# Designing a binder for small ribosomal subunit protein uS9

The target is small ribosomal subunit protein uS9 from bacteria, possibly one domain of it.

Target sequence: MAAKETTYVEGIGRRKTASARVRLTPAKETIITVNDKPMTEYFRNLGDQKVLTAVLDTADAGIEHYTITVHVKGSGIAAQADAIRLGIARALVKEKATRRGVLKAAGYLERDQRSVERKKPGLRKARKRPAWSKR

Starting binder: SEEVRRYLKFAAKFPYEYFRNKKGFSEEDAKKGARLMIKILEEDDEDEEDESPAMREARYFLKNEMGFSDEQINKLLRELFGKLLKEWKKQQ

In silico complex, binder last:
């Protein structure tokens, strides 16, 4: 027997200068720890918390559970949350490659998901005045 | 690896039928769309690009050749890949 069973899967995510190392281990209940703190203490903004949990819901609809350990550094809180989300998504794909399509379609496997969800035509006059000007 | 091979073989047929039967694409367009979906599934995600080249190519096809809006494309891709995964899980 060559090695003790290693039960975690690792994913690396980056956003701006933020870098996140994410490790997933199967568990009975999902627990997310960021820099040795509960995720809800590290990220006080509910929106940032939902950034992290939404990727899990997309991959498995909340059926599977993990102990998720994150070490993150660099940039501000929002960029760190984005980096962690990418790291979680990458780790989930490594665990089950069949998740790749749904995670790509949701934009979680790209460093800037806004390029997937919104394109603003810069050449069009997209801005409309509150009342139509009928000159 | 063996699971991935079986999944990709299963995934080779599902997007074609989706485009052909649900979206009404011609046989030729459904084959092209299906090929692009498979490229998305096979593409390595380790690159540091903002958007995957396979995804960009697929969006171009759906928008400029098939006439979908960006919102329709986003909905289509989420629906297609969501149903693909769901159907795969049923057969396990």
């Amino acid at each position: 027997m060559a090695a003790k069973e290693t039960t975690y899967v690792e994913g690396i995510g980056r956003r701006k200068t933020a870098s996140a190392r994410v490790r997933l281990t199967p568990a009975k209940e999902t627990i997310i720890t960021v820099n040795d703190k509960p995720m809800t203490e590290y990220f006080r903004n509910l929106g940032d918390q939902k950034v992290l949990t939404a990727v899990l819901d997309t991959a498995d609809a909340g059926i599977e559970h993990y102990t998720i350990t994150v070490h993150v550094k660099g940039s501000g809180i929002a960029a760190q949350a984005d980096a962690i989300r990418l790291g979680i998504a990458r780790a989930l794909v490594k665990e089950k490659a069949t998740r790749r399509g749904v995670l790509k379609a949701a934009g979680y496997l790209e460093r800037d998901q806004r390029s997937v969800e919104r394109k603003k035509p810069g050449l069009r006059k997209a801005r409309k005045r509150p009342a139509w000007s009928k000159r | 690896s063996e699971e991935v091979r079986r999944y990709l073989k299963f995934a080779a047929k599902f997007p074609y039928e989706y485009f052909r039967n649900k979206k009404g694409f011609s046989e030729e367009d459904a084959k092209k769309g299906a090929r692009l979906m498979i490229k998305i599934l096979e593409e390595d995600d380790e690159d540091e690009e903002d958007e995957s080249p396979a995804m960009r190519e697929a969006r171009y096809f759906l928008k400029n050749e098939m006439g979908f809006s960006d919102e329709q494309i986003n909905k289509l891709l989420r629906e297609l890949f969501g149903k693909l995964l769901k159907e795969w899980k049923k057969q396990q």

Every structure here is computed, and each change in binding is a structure prediction model's interface score for that variant, not a measurement.

## Helix 1, helix 2 and the loop after it

Problem: Trial 1 makes the mutations Y7A/I40M in the starting design, the first current lead. Tyr7 is in the binder's helix 1 and Ile40 in its helix 2. Is Y7A/I40M a neutral change as far as binding goes?

Solution: No, it's detrimental, and by a large predicted margin, so the current lead stands. In the lead, binder Tyr7 lies against target Thr98, while Ile40 packs on target Lys104 and bonds to it through its backbone. With both changed, the model finds no placement it trusts, so no new contacts can be read. Alanine probably leaves much of Tyr7's surface unfilled, but the share of each mutation is unknown.

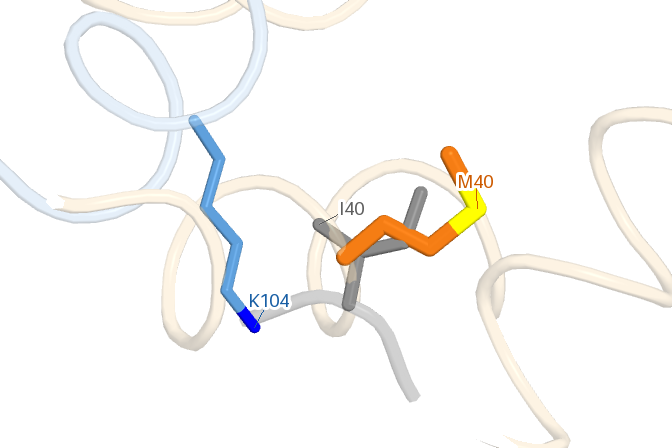
Close-up of I40M near target Lys104, with the old side chain in gray, the new one in orange and the target in blue. Only one of the repeated predictions is pictured each time, with dashes for its possible hydrogen bonds; some don't hold up in repeat predictions, and the text doesn't count them.

Problem: Trial 2 makes D50R/D70Q in the same lead. Asp50 is in the loop between helices 2 and 3, and Asp70 is in helix 4. In what direction, if any, would D50R/D70Q move binding to the target?

Solution: No direction; predicted binding stays about put, and the lead is kept. Asp50 only grazes target Glu110, Arg111, Asp112 and Ser115, and Arg50 still grazes Glu110 and Ser115. Asp70 brushes target Lys119; Gln70 has no lasting contact. The binder shifts, and Asp47 loses its backbone hydrogen bond to target Arg90. Since neither original side chain holds a firm contact, there is perhaps little to lose.

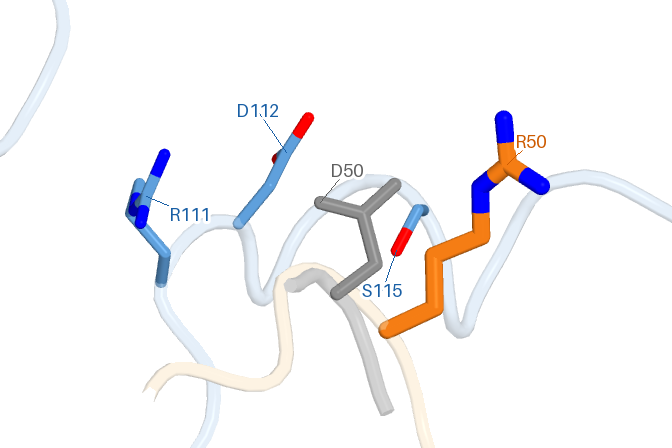
Close-up of D50R, with target Arg111, Asp112 and Ser115.

Problem: Trial 3 makes E46K/R59N. Glu46 is in the same loop and Arg59 in helix 3. How should the E46K/R59N variant be ranked against the current lead in binding the target?

Solution: About level with it, by prediction, so the lead is unchanged. Glu46 lightly touches target Arg90 and Lys94; Lys46 instead bonds to Arg90 through its backbone. Arg59's light touch on target Val116 disappears with asparagine. As the pose moves, Asp47 loses its backbone bond to Arg90, and Glu48 loses a salt bridge with target Arg14 and a backbone bond to Arg111. Lysine's charge suits this basic patch poorly, but a backbone bond doesn't rely on that charge, which may soften the cost.

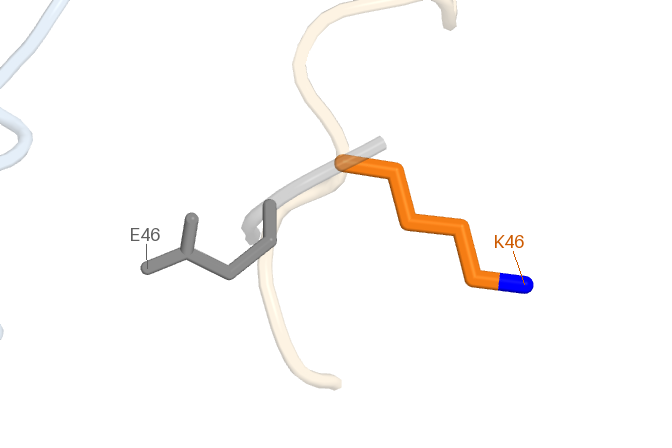
Close-up of E46K, where no target residue is close enough to be drawn.

Problem: Trial 4 makes E51Y/W88H, pairing loop residue Glu51 with Trp88 in helix 4. When comparing with the current lead, could you kindly tell me if the E51Y/W88H version has improved binding to the target?

Solution: No, predicted binding has declined, and steeply; the lead stays. Glu51 sits against target Glu110, a like charge, and Tyr51 moves to target Val116 instead. Residue 88 rests on target Thr98 both as tryptophan and as histidine. In the shifted pose Arg59's side chain gains a hydrogen bond to the backbone of Ala105, while Asp47's backbone bond to Arg90 and Glu48's salt bridge with Arg14 are lost. Histidine is smaller and more polar than tryptophan, so it may cover Thr98 less well, but the two mutations can't be separated.

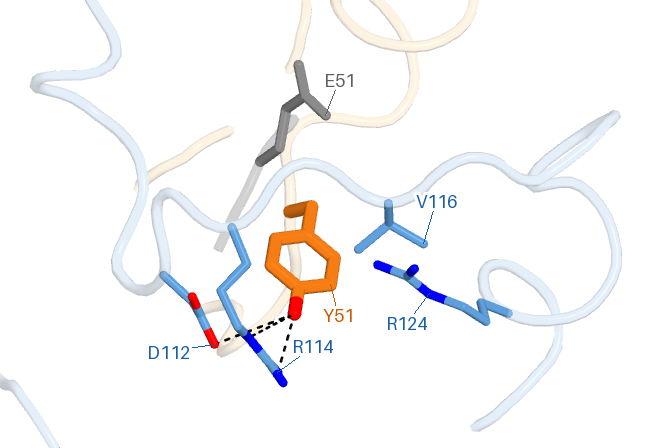
Close-up of E51Y, with target Asp112, Arg114, Val116 and Arg124.

Problem: Trial 5 makes I40H/W88H, changing one residue in helix 2 and one in helix 4. Is I40H/W88H a neutral change as far as binding goes?

Solution: No, it's detrimental, again with a large predicted loss, and the lead is retained. Ile40 has its packing and backbone bond at Lys104, and Trp88 has its packing on Thr98. The variant yields no trustworthy pose, so the fate of either contact is unknown. Polar histidines in place of two hydrophobic side chains may weaken the packing, though the pair doesn't show which matters more.

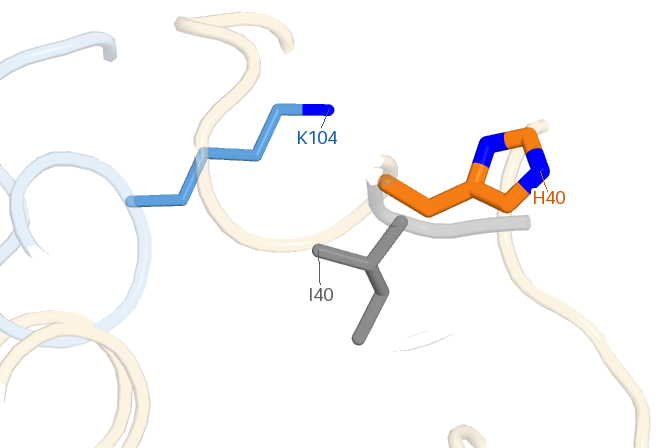
Close-up of I40H near target Lys104.

## The loop and its junction with helix 3

Problem: Trial 6 makes S52V/M66K. Ser52 is at the end of the loop and Met66 is in helix 3. In what direction, if any, would S52V/M66K move binding to the target?

Solution: Upward, by a plain predicted step, so S52V/M66K becomes the current lead. Ser52's backbone bond to target Glu110 gives way to Val52 packing on target Lys120. Residue 66 has no steady target contact before or after. The pose shifts: Glu46 now packs on Arg90 and forms a salt bridge with Lys94, while Asp47 loses its bond to Arg90 and Glu48 its links to Arg14 and Arg111. Glu46's opposite charge suits Lys94 and may contribute, but neither mutation can claim the gain alone.

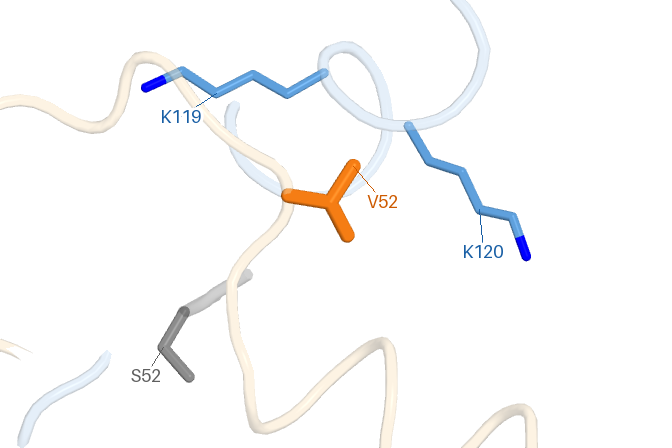
Close-up of S52V, with target Lys119 and Lys120.

Problem: Trial 7 makes V52Y/R56D in the new lead, at the loop's end and early in helix 3. How should the V52Y/R56D variant be ranked against the current lead in binding the target?

Solution: About level with it, as predicted, so Val52 and Arg56 remain. Val52 packs on Lys120; Tyr52 packs on Glu110, and its side chain bonds to the backbone of Arg111. Arg56 packs on Val116, whereas Asp56 merely skims target Lys119 and Pro121. Elsewhere Asp45 packs on Lys104, Glu48 regains its salt bridge with Arg14, and Arg78 packs on Ala106. The contacts don't explain why these additions bring no predicted benefit.

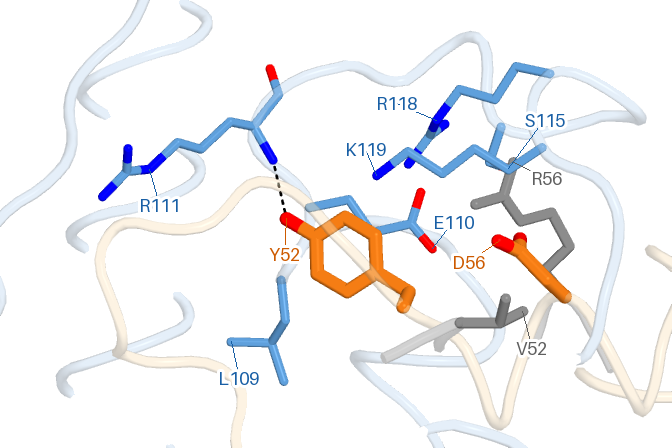
Close-up of V52Y and R56D, with target Leu109, Glu110, Arg111, Ser115, Arg118 and Lys119.

Problem: Trial 8 makes Y60F/K89L, in helices 3 and 4. When comparing with the current lead, could you kindly tell me if the Y60F/K89L version has improved binding to the target?

Solution: No, predicted binding is about on a par, and the lead carries on. Residue 60 has no steady target contact in either form. Lys89 makes a salt bridge with target Asp60, which uncharged Leu89 can only brush. Meanwhile Glu43 gains a backbone bond to Arg100 and Asp45 a salt bridge with Lys104, which may offset the loss.

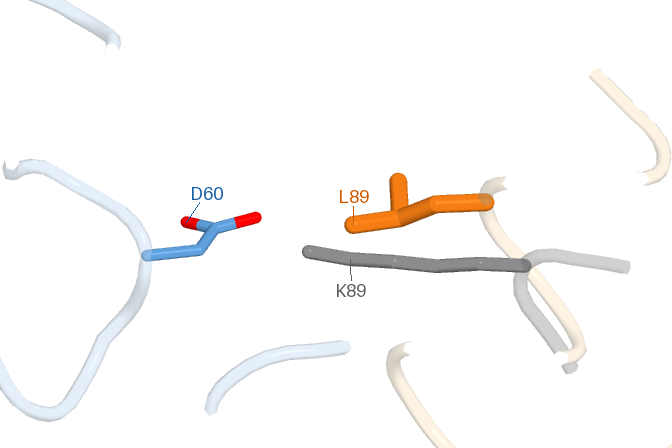
Close-up of K89L beside target Asp60.

Problem: Trial 9 makes E46V/P53T, in the loop and at the start of helix 3. Is E46V/P53T a neutral change as far as binding goes?

Solution: Yes, roughly neutral by prediction, so neither mutation is adopted. Glu46 gives up its packing on Arg90 and its salt bridge with Lys94, and Pro53 its packing on Val116; neither replacement has a steady contact. Asp45 also loses its backbone bond to Arg90, but Asp47 forms a salt bridge with that arginine. This nearby acid may compensate for the charge lost at position 46.

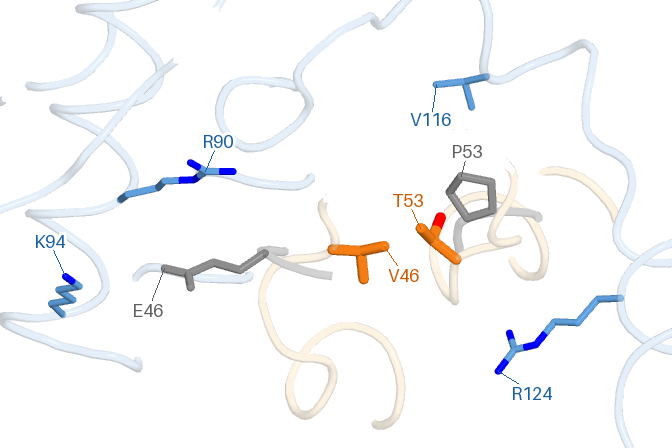
Close-up of E46V and P53T, with target Arg90, Lys94, Val116 and Arg124.

## Helix 4 and the loop

Problem: Trial 10 makes D50E/F81L. Asp50 is in the loop and Phe81 in helix 4. In what direction, if any, would D50E/F81L move binding to the target?

Solution: Downward, and far, according to the model; the lead is untouched. Asp50 barely reaches Lys119 here, but Phe81 packs on target Gly101 and Val102. The variant has no reliable pose to compare. Leucine is smaller than phenylalanine and lacks its ring, so poorer filling at Gly101 and Val102 is a plausible cause, though D50E came along.

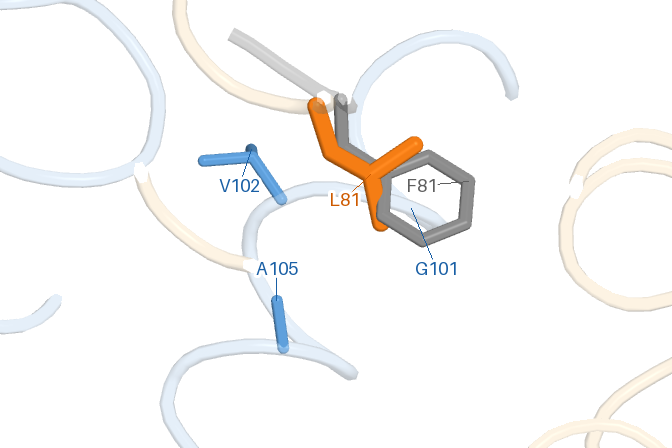
Close-up of F81L, with target Gly101, Val102 and Ala105.

Problem: Trial 11 makes L77Q/G82I, both in helix 4. How should the L77Q/G82I variant be ranked against the current lead in binding the target?

Solution: Far below it, by prediction, so the lead holds. Residue 77 just touches target Ala105 as leucine or glutamine. Gly82 skims Val102, while Ile82 packs on it. The binder shifts: Asp45 gains packing on Lys104 but loses its backbone bond to Arg90, and Glu46 loses its packing there. Isoleucine's added bulk may disturb a close approach of helix 4, but L77Q can't be excluded as a cause.

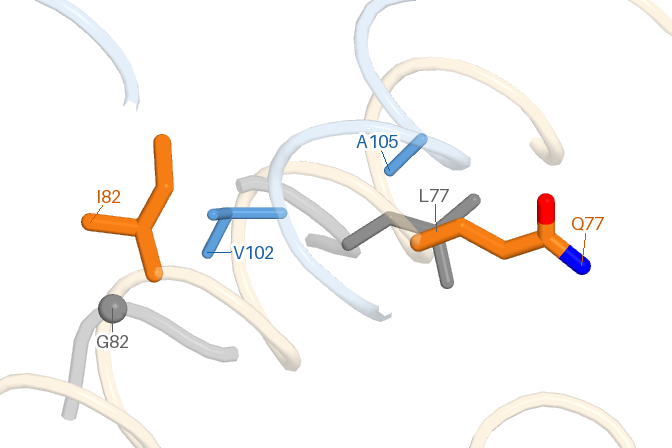
Close-up of L77Q and G82I, with target Val102 and Ala105.

Problem: Trial 12 makes E48F/V52E, both in the loop. When comparing with the current lead, could you kindly tell me if the E48F/V52E version has improved binding to the target?

Solution: Yes, predicted binding has improved plainly, and E48F/V52E is carried forward as the current lead. Glu48 only touches Arg111, whereas Phe48 packs on target Lys128. Val52 packs on Lys120; Glu52 packs on Lys104 and forms a salt bridge with it. In the new pose Glu49 and Asp50 both pair with target Arg127, while Asp45 loses its backbone bond to Arg90. More acid-to-base pairing may help, but the credit belongs to the pair of mutations.

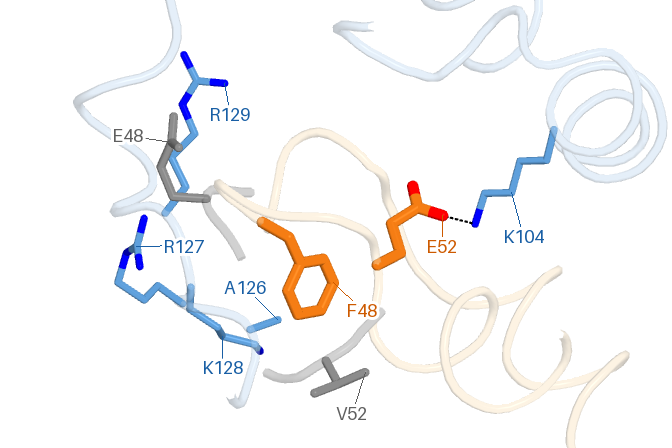
Close-up of E48F and V52E, with target Lys104, Ala126, Arg127, Lys128 and Arg129.

## The loop, helix 3 and helix 1

Problem: Trial 13 makes K32R/D50E in this newer lead, in helix 2 and the loop. Is K32R/D50E a neutral change as far as binding goes?

Solution: No, it's detrimental, with a plain predicted loss, and the lead remains. Residue 32 has no steady target contact in either form. Asp50 has a salt bridge with Arg127; Glu50 has no steady contact, and Glu49 loses its own salt bridge with Arg127. Losing both charge pairs may explain the decline, but not why the pose moves.

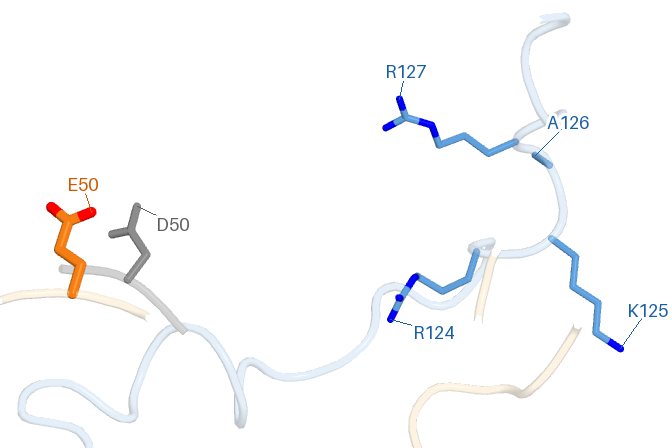
Close-up of D50E, with target Arg124, Lys125, Ala126 and Arg127.

Problem: Trial 14 makes D50E/A54G, in the loop and early in helix 3. In what direction, if any, would D50E/A54G move binding to the target?

Solution: No direction; it stays about put in the prediction, and the lead is kept. This time Glu50 forms salt bridges with both Arg124 and Arg127. Residue 54 has no steady target contact before or after, and Glu52 loses its packing on Lys104. Glutamate keeps aspartate's charge, which may be why it can serve here. D50E therefore need not be costly in this lead, although the contacts don't show why its two trials differ.

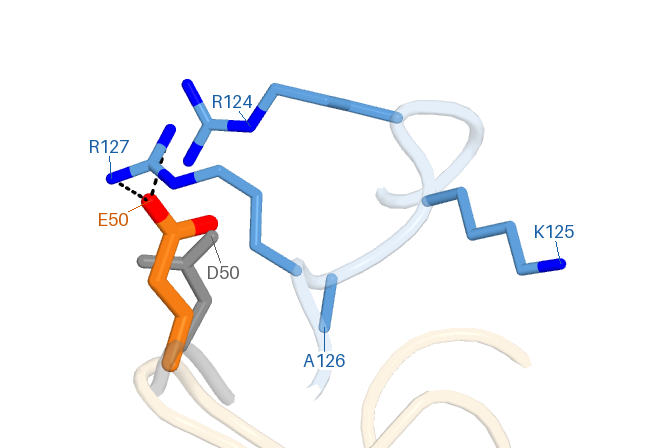
Close-up of D50E in this variant, with target Arg124, Lys125, Ala126 and Arg127.

Problem: Trial 15 makes E43A/R56V, in the loop and helix 3. How should the E43A/R56V variant be ranked against the current lead in binding the target?

Solution: Far below it, the model predicts, so both original residues stay. The backbone at 43 bonds to Lys104 in the lead and to Arg100 in the variant. Arg56's side chain bonds to the backbone of Arg124, and Val56 has no steady contact. Asp45 swaps its salt bridge with Arg90 for one with Arg100 and leaves target Leu109, while Glu46 stops packing on Arg90. Valine can't make arginine's side-chain hydrogen bond, a possible part of the loss.

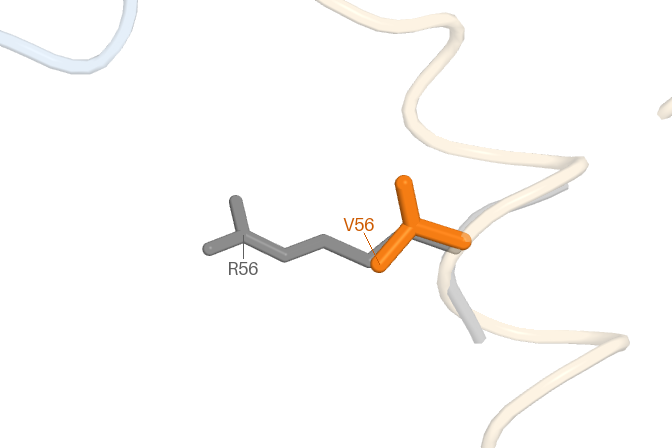
Close-up of R56V, where no target residue is close enough to be drawn.

Problem: Trial 16 makes Y7Q/K63I, in helices 1 and 3. When comparing with the current lead, could you kindly tell me if the Y7Q/K63I version has improved binding to the target?

Solution: No, predicted binding has declined by a large margin, and the lead stands. Tyr7 packs on Thr98, and Lys63 only touches target Arg118. No dependable pose emerges for the variant. Glutamine lacks tyrosine's aromatic ring, so weaker packing at Thr98 is a reasonable suspicion, not a proven cause.

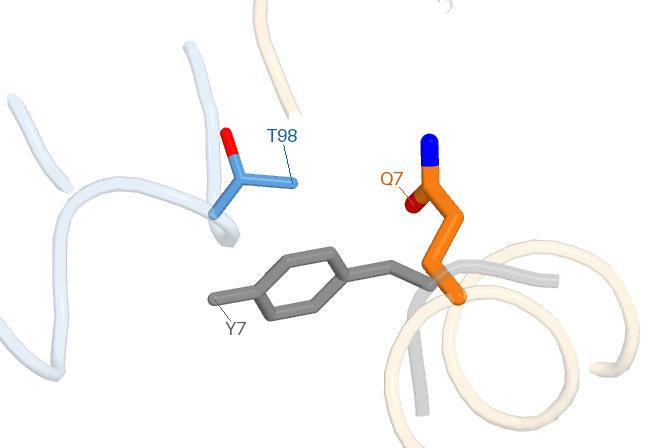
Close-up of Y7Q near target Thr98.

Problem: Trial 17 makes E43R/D47N, both in the loop. Is E43R/D47N a neutral change as far as binding goes?

Solution: No, it's detrimental, a plain predicted loss, and the lead is unchanged. Residue 43 keeps its backbone bond to Lys104 and adds one to Arg100. Asp47 has a backbone-to-backbone bond with Arg129 and a salt bridge with Lys134; Asn47 instead hydrogen-bonds to Arg90 and packs on Arg111. Asp45 switches its salt bridge from Arg90 to Arg100, Glu49 switches from Arg127 to Arg111, Phe48 gains a backbone bond with Arg111, and Glu46 leaves Arg90. Replacing two acids with a basic and a neutral residue probably suits this basic surface less well.

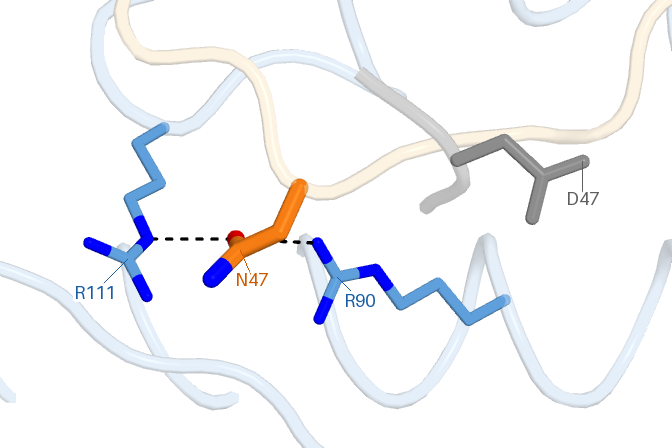
Close-up of D47N, with target Arg90 and Arg111.

The best design overall is the lead from trial 12. It differs from the start by E48F, S52E and M66K, and is predicted to bind far better.

Final binder: SEEVRRYLKFAAKFPYEYFRNKKGFSEEDAKKGARLMIKILEEDDEDFEDEEPAMREARYFLKNEKGFSDEQINKLLRELFGKLLKEWKKQQ

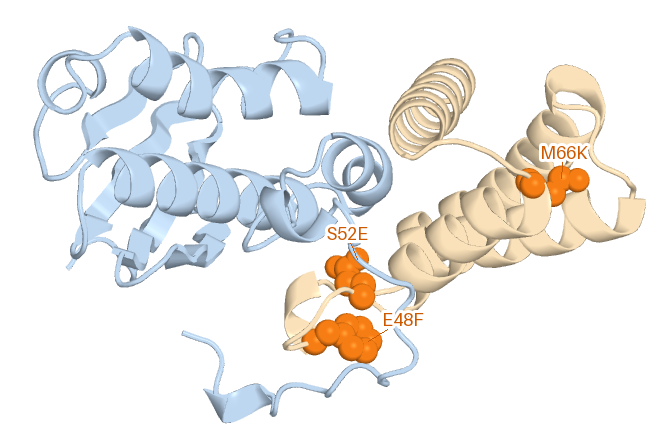
The whole final complex, with the target pale blue, the binder pale orange and the side chains that differ from the start shown as orange spheres.

## What this target wants from a binder

The predictions favor hydrophobic and aromatic packing from the helices, with an acidic loop facing the target's arginines and lysines.

On the helices, Tyr7 and Trp88 cover target Thr98, Phe81 covers Gly101 and Val102, and Ile40 sits by Lys104. Every variant that changes one of these four ranks far worse, always with a second mutation present, so keeping them is prudent rather than proven necessary. Extra bulk at Gly82 is also best avoided, with the same doubt.

In the loop, acids suit Arg90, Lys104, Arg127 and Lys134. Asp45, Asp47, Glu49, Asp50 and Glu52 supply them in the final model, and Phe48 adds packing on Lys128. Position 50 accepts glutamate in one pairing but not in another. Position 46 tolerates lysine or valine in earlier leads, so not every acid there is essential. Removing the acid at 43 goes with a predicted loss both times, each time with a partner mutation.

Arg56 is worth keeping in the final pose, where it reaches the backbone of Arg124, although aspartate was tolerated there in an earlier one. Lys89's salt bridge with Asp60 looks expendable. Above all, a new contact is no guarantee: several variants gain contacts without any predicted gain in binding.